Fitting a helical minibinder to the protease Prp

An exposed protein surface that mixes greasy side chains with polar ones poses an awkward chemical problem: a binder must cover the first kind without stripping water from the second and leaving them unpaired. The site here was such a surface, on the ribosomal processing cysteine protease Prp from Erysipelotrichia, and the binder had 94 residues. All structures and binding outcomes below were computer predictions, not measurements.

Target sequence: MIKVTCEVKNSQIASLEIKGHAQSAEPGQDLVCSAVSAVTFGGLNALRNTQQNLNVEVQEGYVLITRSGEVESADEVVLTTILTQLETIARDYPKYVKILQKGKLKQ

Starting binder: NNEDEEEATRIIIQVIKNWVLRYLEGERLIKEGDKEEGEKIKKLAEKILKVLIKMFKDAEKAKRDAREIFKDAGESDEALEIALAFIDKYGPNN

Backbone model:
């Protein structure tokens, strides 16, 4: 089971945690793990200021992105895009991906 | 099934390709005198490349797929050689 936890403060993503997307023992889970990894690490590649007000922790099957301050609007879009794409995967593969969001994003 | 594993491998290699390009950007920044920023970029890219490569089940197949994907994308020989070196370094042992 891949678990995504998103914490929202002041209508902004304060943290995004993705875990359980490493190697899978079940058929078909390889594609879902790869899709989650592509969304997650593809999004991280698009971040412009990962070393200033965004902290990124990466371990096998574990990613944590935390905000420590204001970020550029482009990076805000990247973070919300990662979450939106993970939600799309979770909708199509609810057996393999579960998302917990704490707080509300601006519509 | 083998088709799902093949697609998963190819998906991961596409992400690896982009992080190899980021790694090369870090090297370029160092050569241009921006050593602190370049080292930070290379360090993050290598950490992510290690995690991605550890998802492979077959390192030799991953290298064959990487050669195809990098060439189809028009990436430099330098980018491909870096990718292959990281796969050798962090990939599954046979």
């Amino acid at each position: 089971m891949i678990k995504v936890t998103c914490e929202v403060k002041n209508s902004q993503i304060a943290s995004l945690e993705i875990k359980g997307h490493a190697q899978s023992a079940e058929p078909g889970q390889d594609l879902v793990c790869s899709a989650v990894s592509a969304v997650t690490f593809g999004g991280l590649n698009a971040l412009r200021n990962t070393q200033q007000n965004l902290n990124v922790e990466v371990q096998e099957g574990y990613v944590l992105i935390t905000r420590s301050g204001e970020v550029e609007s482009a990076d805000e879009v990247v973070l919300t895009t990662i979450l939106t794409q993970l939600e799309t995967i979770a909708r199509d593969y609810p057996k393999y991906v579960k998302i917990l969001q704490k707080g509300k994003l601006k519509q | 099934n083998n088709e799902d594993e093949e697609e998963a491998t190819r998906i991961i290699i596409q992400v690896i390709k982009n992080w190899v390009l980021r790694y090369l950007e870090g090297e370029r920044l160092i050569k241009e005198g921006d050593k602190e920023e370049g080292e930070k970029i290379k360090k993050l890219a290598e950490k992510i490349l290690k995690v991605l490569i550890k998802m492979f089940k077959d390192a030799e197949k991953a290298k064959r797929d990487a050669r195809e994907i990098f060439k189809d994308a028009g990436e430099s020989d330098e980018a491909l050689e870096i990718a292959l070196a990281f796969i050798d370094k962090y990939g599954p042992n046979n």

The binder's first helix lay along the target from D30 to N45, while its second reached across target F41 to a strand carrying V58. Each variant was built from and compared with the reference, the best design up to that point.

The first variant combined I11M, K40R and I48D. Binder I11 had rested on target S34, K40 on Q51, and I48 on F41 and V58. The predicted hold became far looser, and no reliable pose emerged. A carboxylate against two hydrophobic residues was the likeliest culprit, though it was not tested alone.

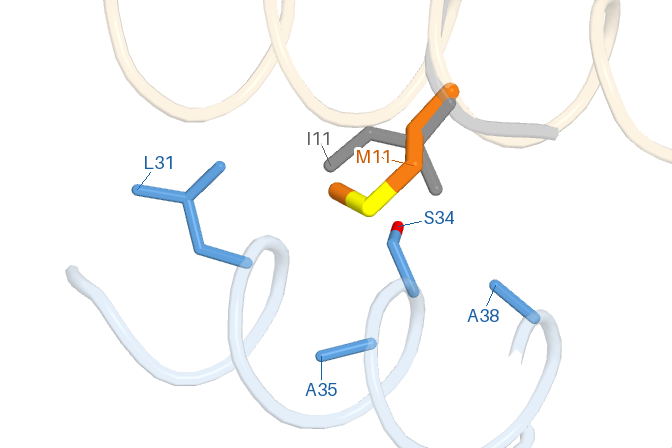
I11M, laid onto the earlier pose, near target L31, S34, A35 and A38, with the old side chain gray, the new one orange and target residues blue. These views use one predicted model apiece and draw its polar contacts as dashes; the text follows the consensus of the predictions, so the two can differ.

E7L and N18P replaced residues that only grazed target L31 and N45, respectively. The computed effect on affinity was strongly detrimental. The binder could not be placed with confidence, so there were no contacts to explain the loss.

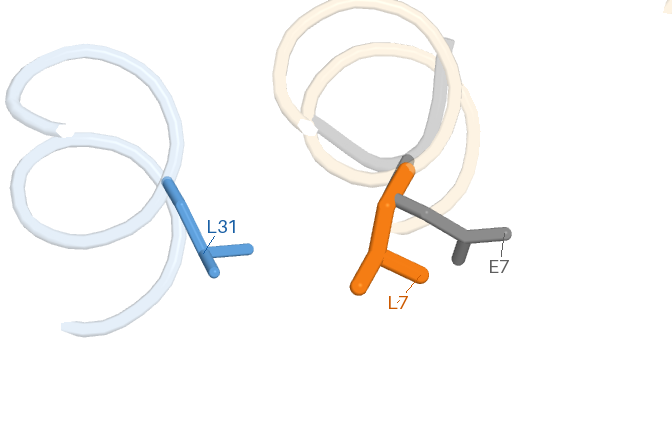
E7L beside target L31.

I12L and R22T altered a residue lying on target S34 and one brushing N45 and L47. One would expect this variant to bind more weakly than the reference. Binder L12 stayed on S34 and T22 hydrogen-bonded to N45, but binder D4 left target L31. The new bond may not have compensated for giving up a long, basic side chain.

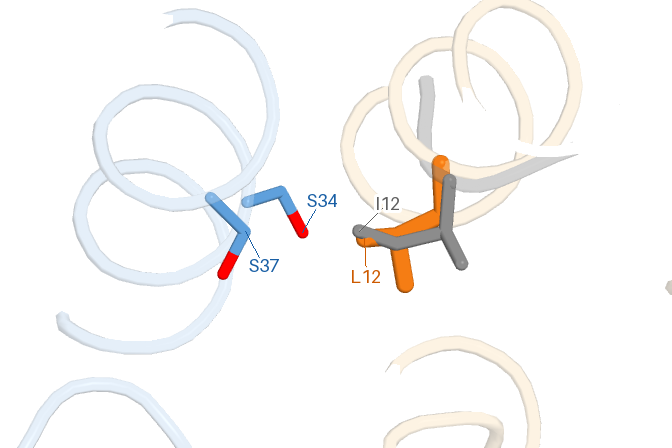
I12L beside target S34 and S37.

D4E lengthened the acid against target L31, and I48V trimmed the side chain on F41 and V58. The modelled grip tightened, and this became the reference. Both positions kept their partners, and binder W19 now packed against target F41. Perhaps the smaller valine let the helices settle around that ring, although E4 could also have contributed.

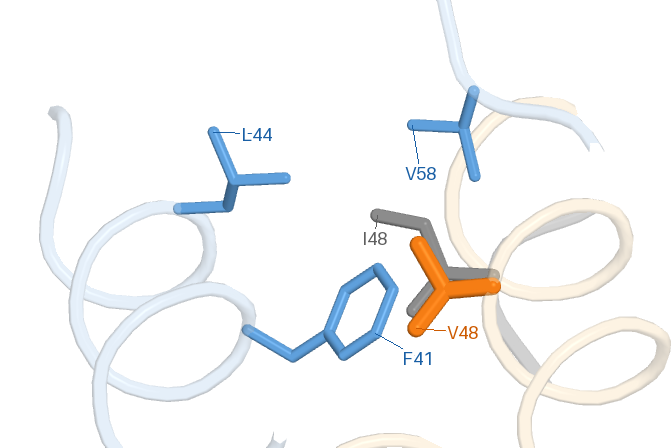
I48V with target F41, L44 and V58.

I12T put a hydroxyl at the contact with target S34, while V48I restored isoleucine against F41 and V58. Predicted affinity suffered badly. Yet binder T12 and the backbone of A8 both hydrogen-bonded to S34, and I48 retained its partners. The contacts did not explain the drop, but hydrogen bonds that merely replace those to water often gain little.

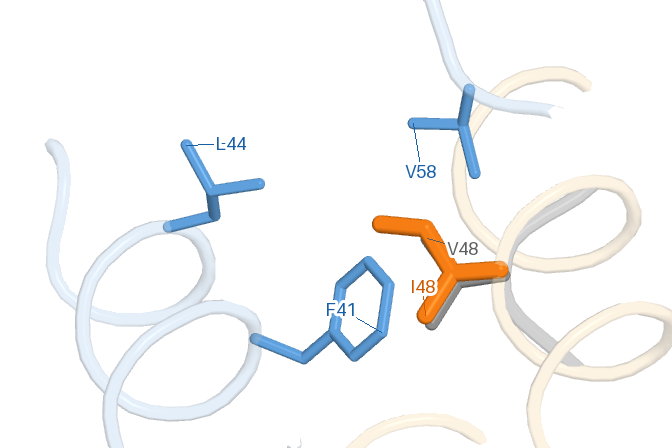
V48I with target F41, L44 and V58.

N18D and K54R changed residues in glancing contact with target N45 and E60. The variant was expected to bind about as tightly as the reference, which was kept. Binder D18 remained marginal, while R54 formed a salt bridge with E60, possibly too exposed to be worth much.

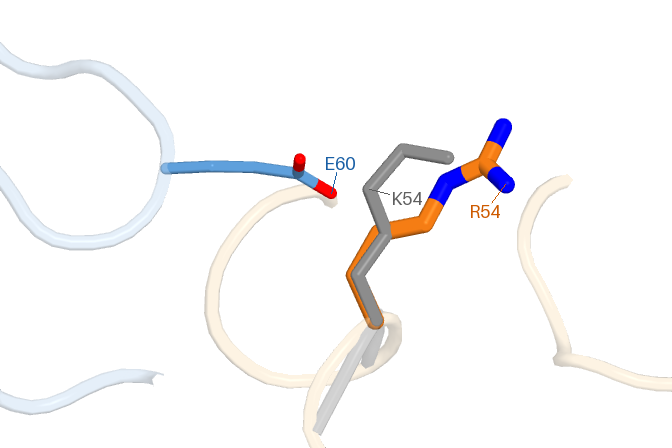
K54R beside target E60.

E4D, A8R and V48I came together; binder E4 had lain on target L31, A8 on D30 and L31, and V48 on F41 and V58. The predicted hold loosened greatly. Binder R8 extended its contacts to S34 and R22 hydrogen-bonded to N45, but D4 scarcely reached L31 and W19 lost its packing on F41. Extra bulk at 8 or 48 may have shifted the helices.

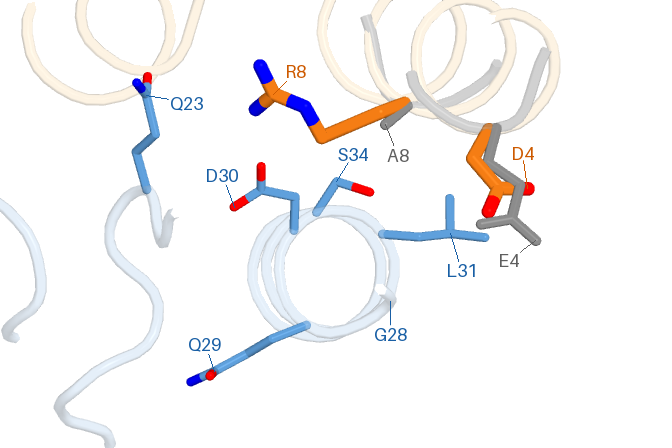
A8R and E4D with target Q23, G28, Q29, D30, L31 and S34.

E7Q, I11V and K57D replaced a residue grazing target L31, one packed on S34, and a loop lysine with no steady partner in this reference. The computed effect was unfavorable. Binder Q7 and D57 made no lasting contact, and V11 only brushed A38. Although binder V15 gained packing on target F41, W19 lost it, and A8 left D30 and L31. The shorter valine may have undersupported the first helix.

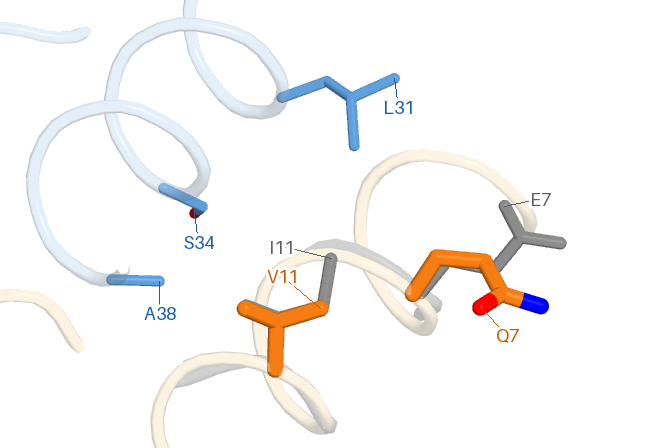
I11V and E7Q with target L31, S34 and A38.

N18P, R22K and M55E changed two residues at the fringe of target N45 and a methionine resting on C33. One would expect tighter binding from this variant, and it became the reference. The backbone of binder P18 hydrogen-bonded to N45, K22 to the backbone of N45, and E55 to S37. Binder V15 and K40 gained packing on F41 and Q51, though A8 lost L31. Better pairing of the polar rim plausibly helped, with no single replacement isolated. Proline usually strains a helix, but it was tolerated here, so it could not by itself account for the earlier loss alongside E7L.

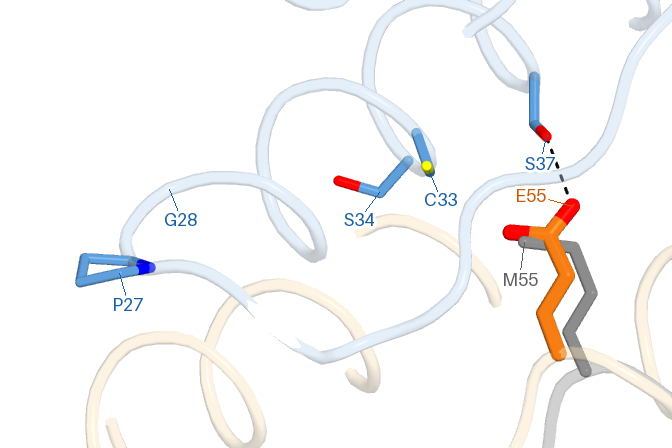
M55E with target P27, G28, C33, S34 and S37.

L52K and K57P removed a leucine from target F41 and a lysine now salt-bridged to D30. The modelled hold slackened. Binder K52 still lay on F41 and hydrogen-bonded to S37, and binder L44 gained packing on T50 and V56. However, the salt bridge vanished and binder E4 lost target G28 and L31. Either a charge beside the aromatic ring or the loosening around D30 could have been responsible.

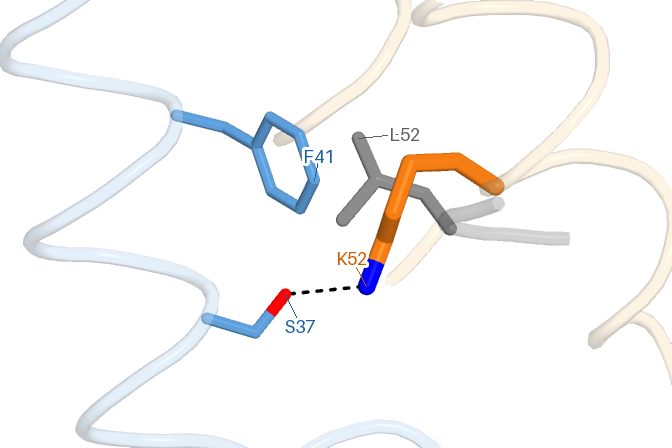
L52K with target S37 and F41.

I12L returned, at the contact with target S34, together with K17A, whose lysine had no steady partner. No appreciable effect on affinity was expected, and the reference stood. Binder L12 kept S34 and A17 stayed clear, while V15 lost its packing on F41. Leucine thus seemed acceptable at 12, casting suspicion on R22T in the earlier pairing, albeit in a different background.

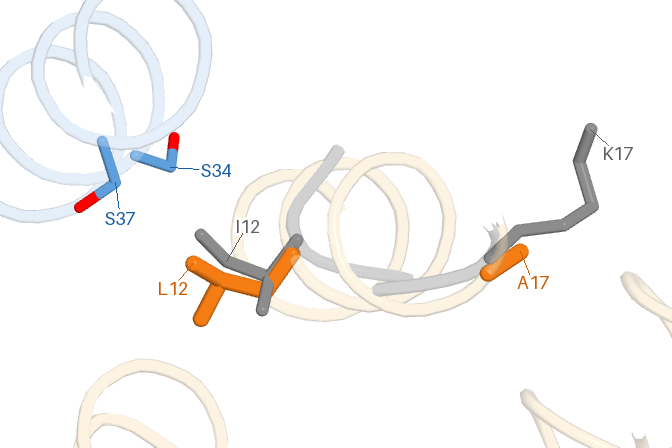
I12L and K17A with target S34 and S37.

K22M and L44I replaced the lysine bonded to the backbone of target N45 and a binder leucine just touching V56 and V58. One would expect far weaker binding, and no dependable pose was found. Methionine cannot donate the lysine's hydrogen bond, and a beta-branched isoleucine may have fitted the helix poorly.

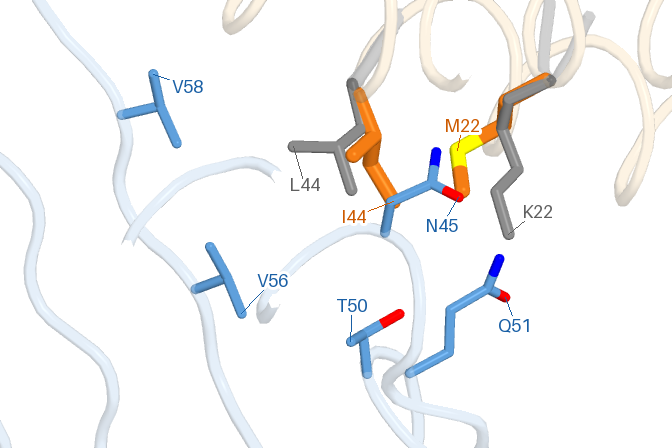
L44I and K22M, laid onto the earlier pose, with target N45, T50, Q51, V56 and V58.

L44Y and L52F introduced rings where binder leucines had skimmed target V56 and V58 and packed on F41. The predicted hold was far looser, again without a credible pose. Crowding seemed a reasonable guess, since both residues grew.

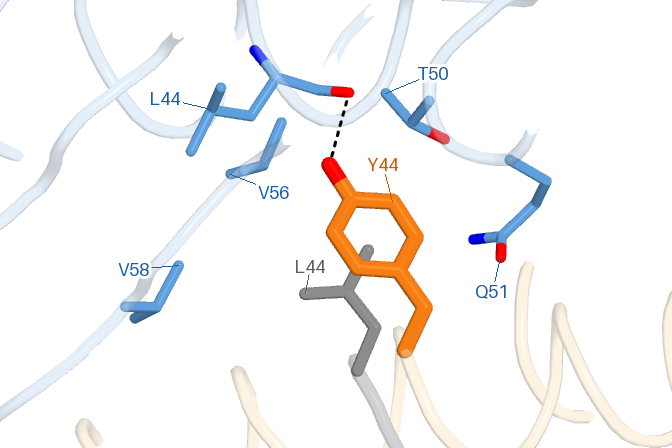
Binder L44Y with target L44, T50, Q51, V56 and V58.

T9D and F56L changed a first-helix residue and a loop residue, neither in steady contact with the target. The computed effect on affinity was beneficial, making this the reference. Neither new residue engaged Prp, but binder A8 regained target L31. The benefit was presumably indirect, perhaps through the binder's own packing; the contacts said little more.

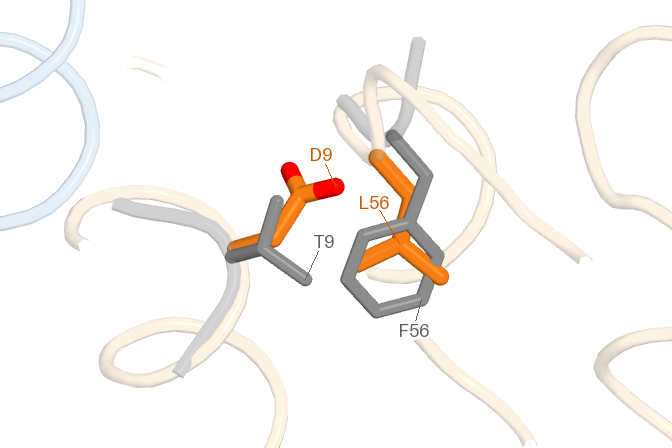
T9D and F56L, with no target residue close enough to be drawn.

A8G removed the methyl lying on target D30 and L31, and K40D reversed the charge against Q51. Weaker binding was expected. Binder D40 still packed on Q51, but G8 only skimmed L31 and S34, and W19 lost its packing on F41. Glycine probably cost both surface contact and helix stability, though the charge reversal may have mattered too.

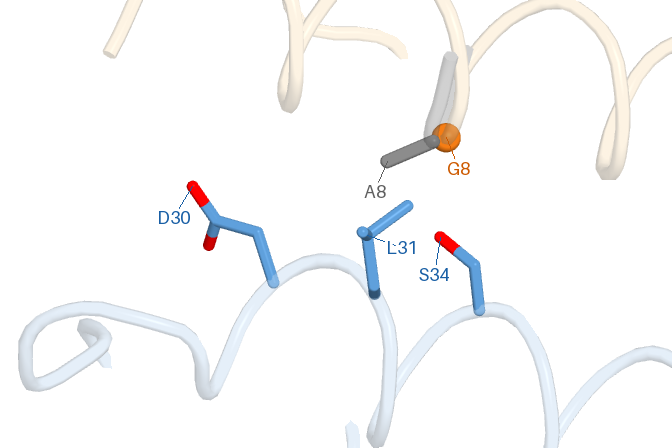
A8G with target D30, L31 and S34.

E4D, K22E and K40Y replaced residues bonded to the backbones of target G28 and N45, and the lysine on Q51. The modelled grip loosened. Binder Y40 packed on T50 and Q51 and bonded to the T50 backbone, but D4 kept only L31, and neither E22 nor P18 bonded to N45. Aspartate was probably too short to reach G28, and glutamate cannot donate a bond to a backbone carbonyl.

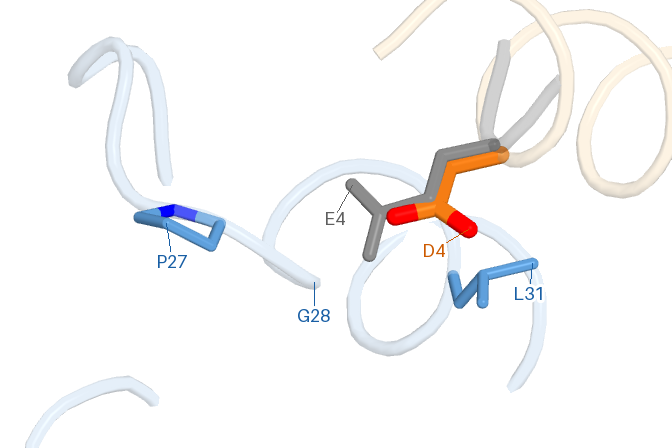
E4D with target P27, G28 and L31.

The best design overall was the T9D and F56L variant, which also carried D4E, I48V, N18P, R22K and M55E. It had a confidently modelled interface and was predicted to bind far better than the start.

Final binder: NNEEEEEADRIIIQVIKPWVLKYLEGERLIKEGDKEEGEKIKKLAEKVLKVLIKELKDAEKAKRDAREIFKDAGESDEALEIALAFIDKYGPNN

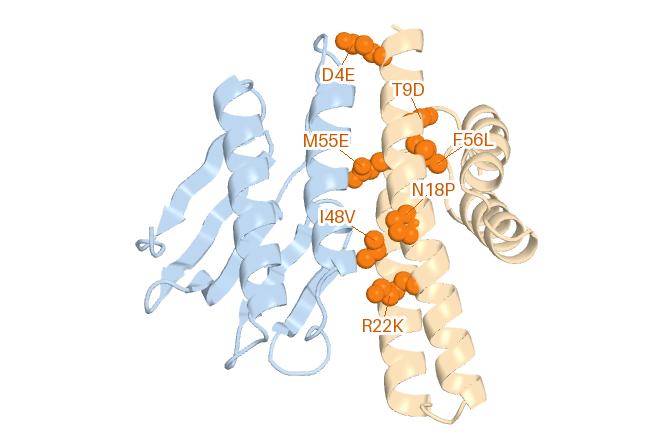
The final complex, with the target pale blue, the binder pale orange and side chains that differ from the start as orange spheres.

The predictions favored a hydrophobic collar around target F41, made of binder V15, W19, V48, V51 and L52, with the two second-helix valines also covering V58 and W19 bonding to the F41 backbone. They favored alanine at binder 8 against D30 and L31, and sizeable aliphatic residues at 11 and 12 over S34. Around this core, the preferred designs used long polar side chains: binder E4 reaching the G28 backbone, K22 the N45 backbone, E55 reaching S37, K40 lying on Q51 and K57 pairing with D30.

Designs fared worse in prediction with charge at binder 48 or 52, isoleucine restored at 48, rings at 44 and 52, glycine or arginine at 8, or no basic residue at 22. Because replacements always came in groups, each warning remained an inference. An added hydrogen bond or salt bridge was no guarantee of a predicted gain.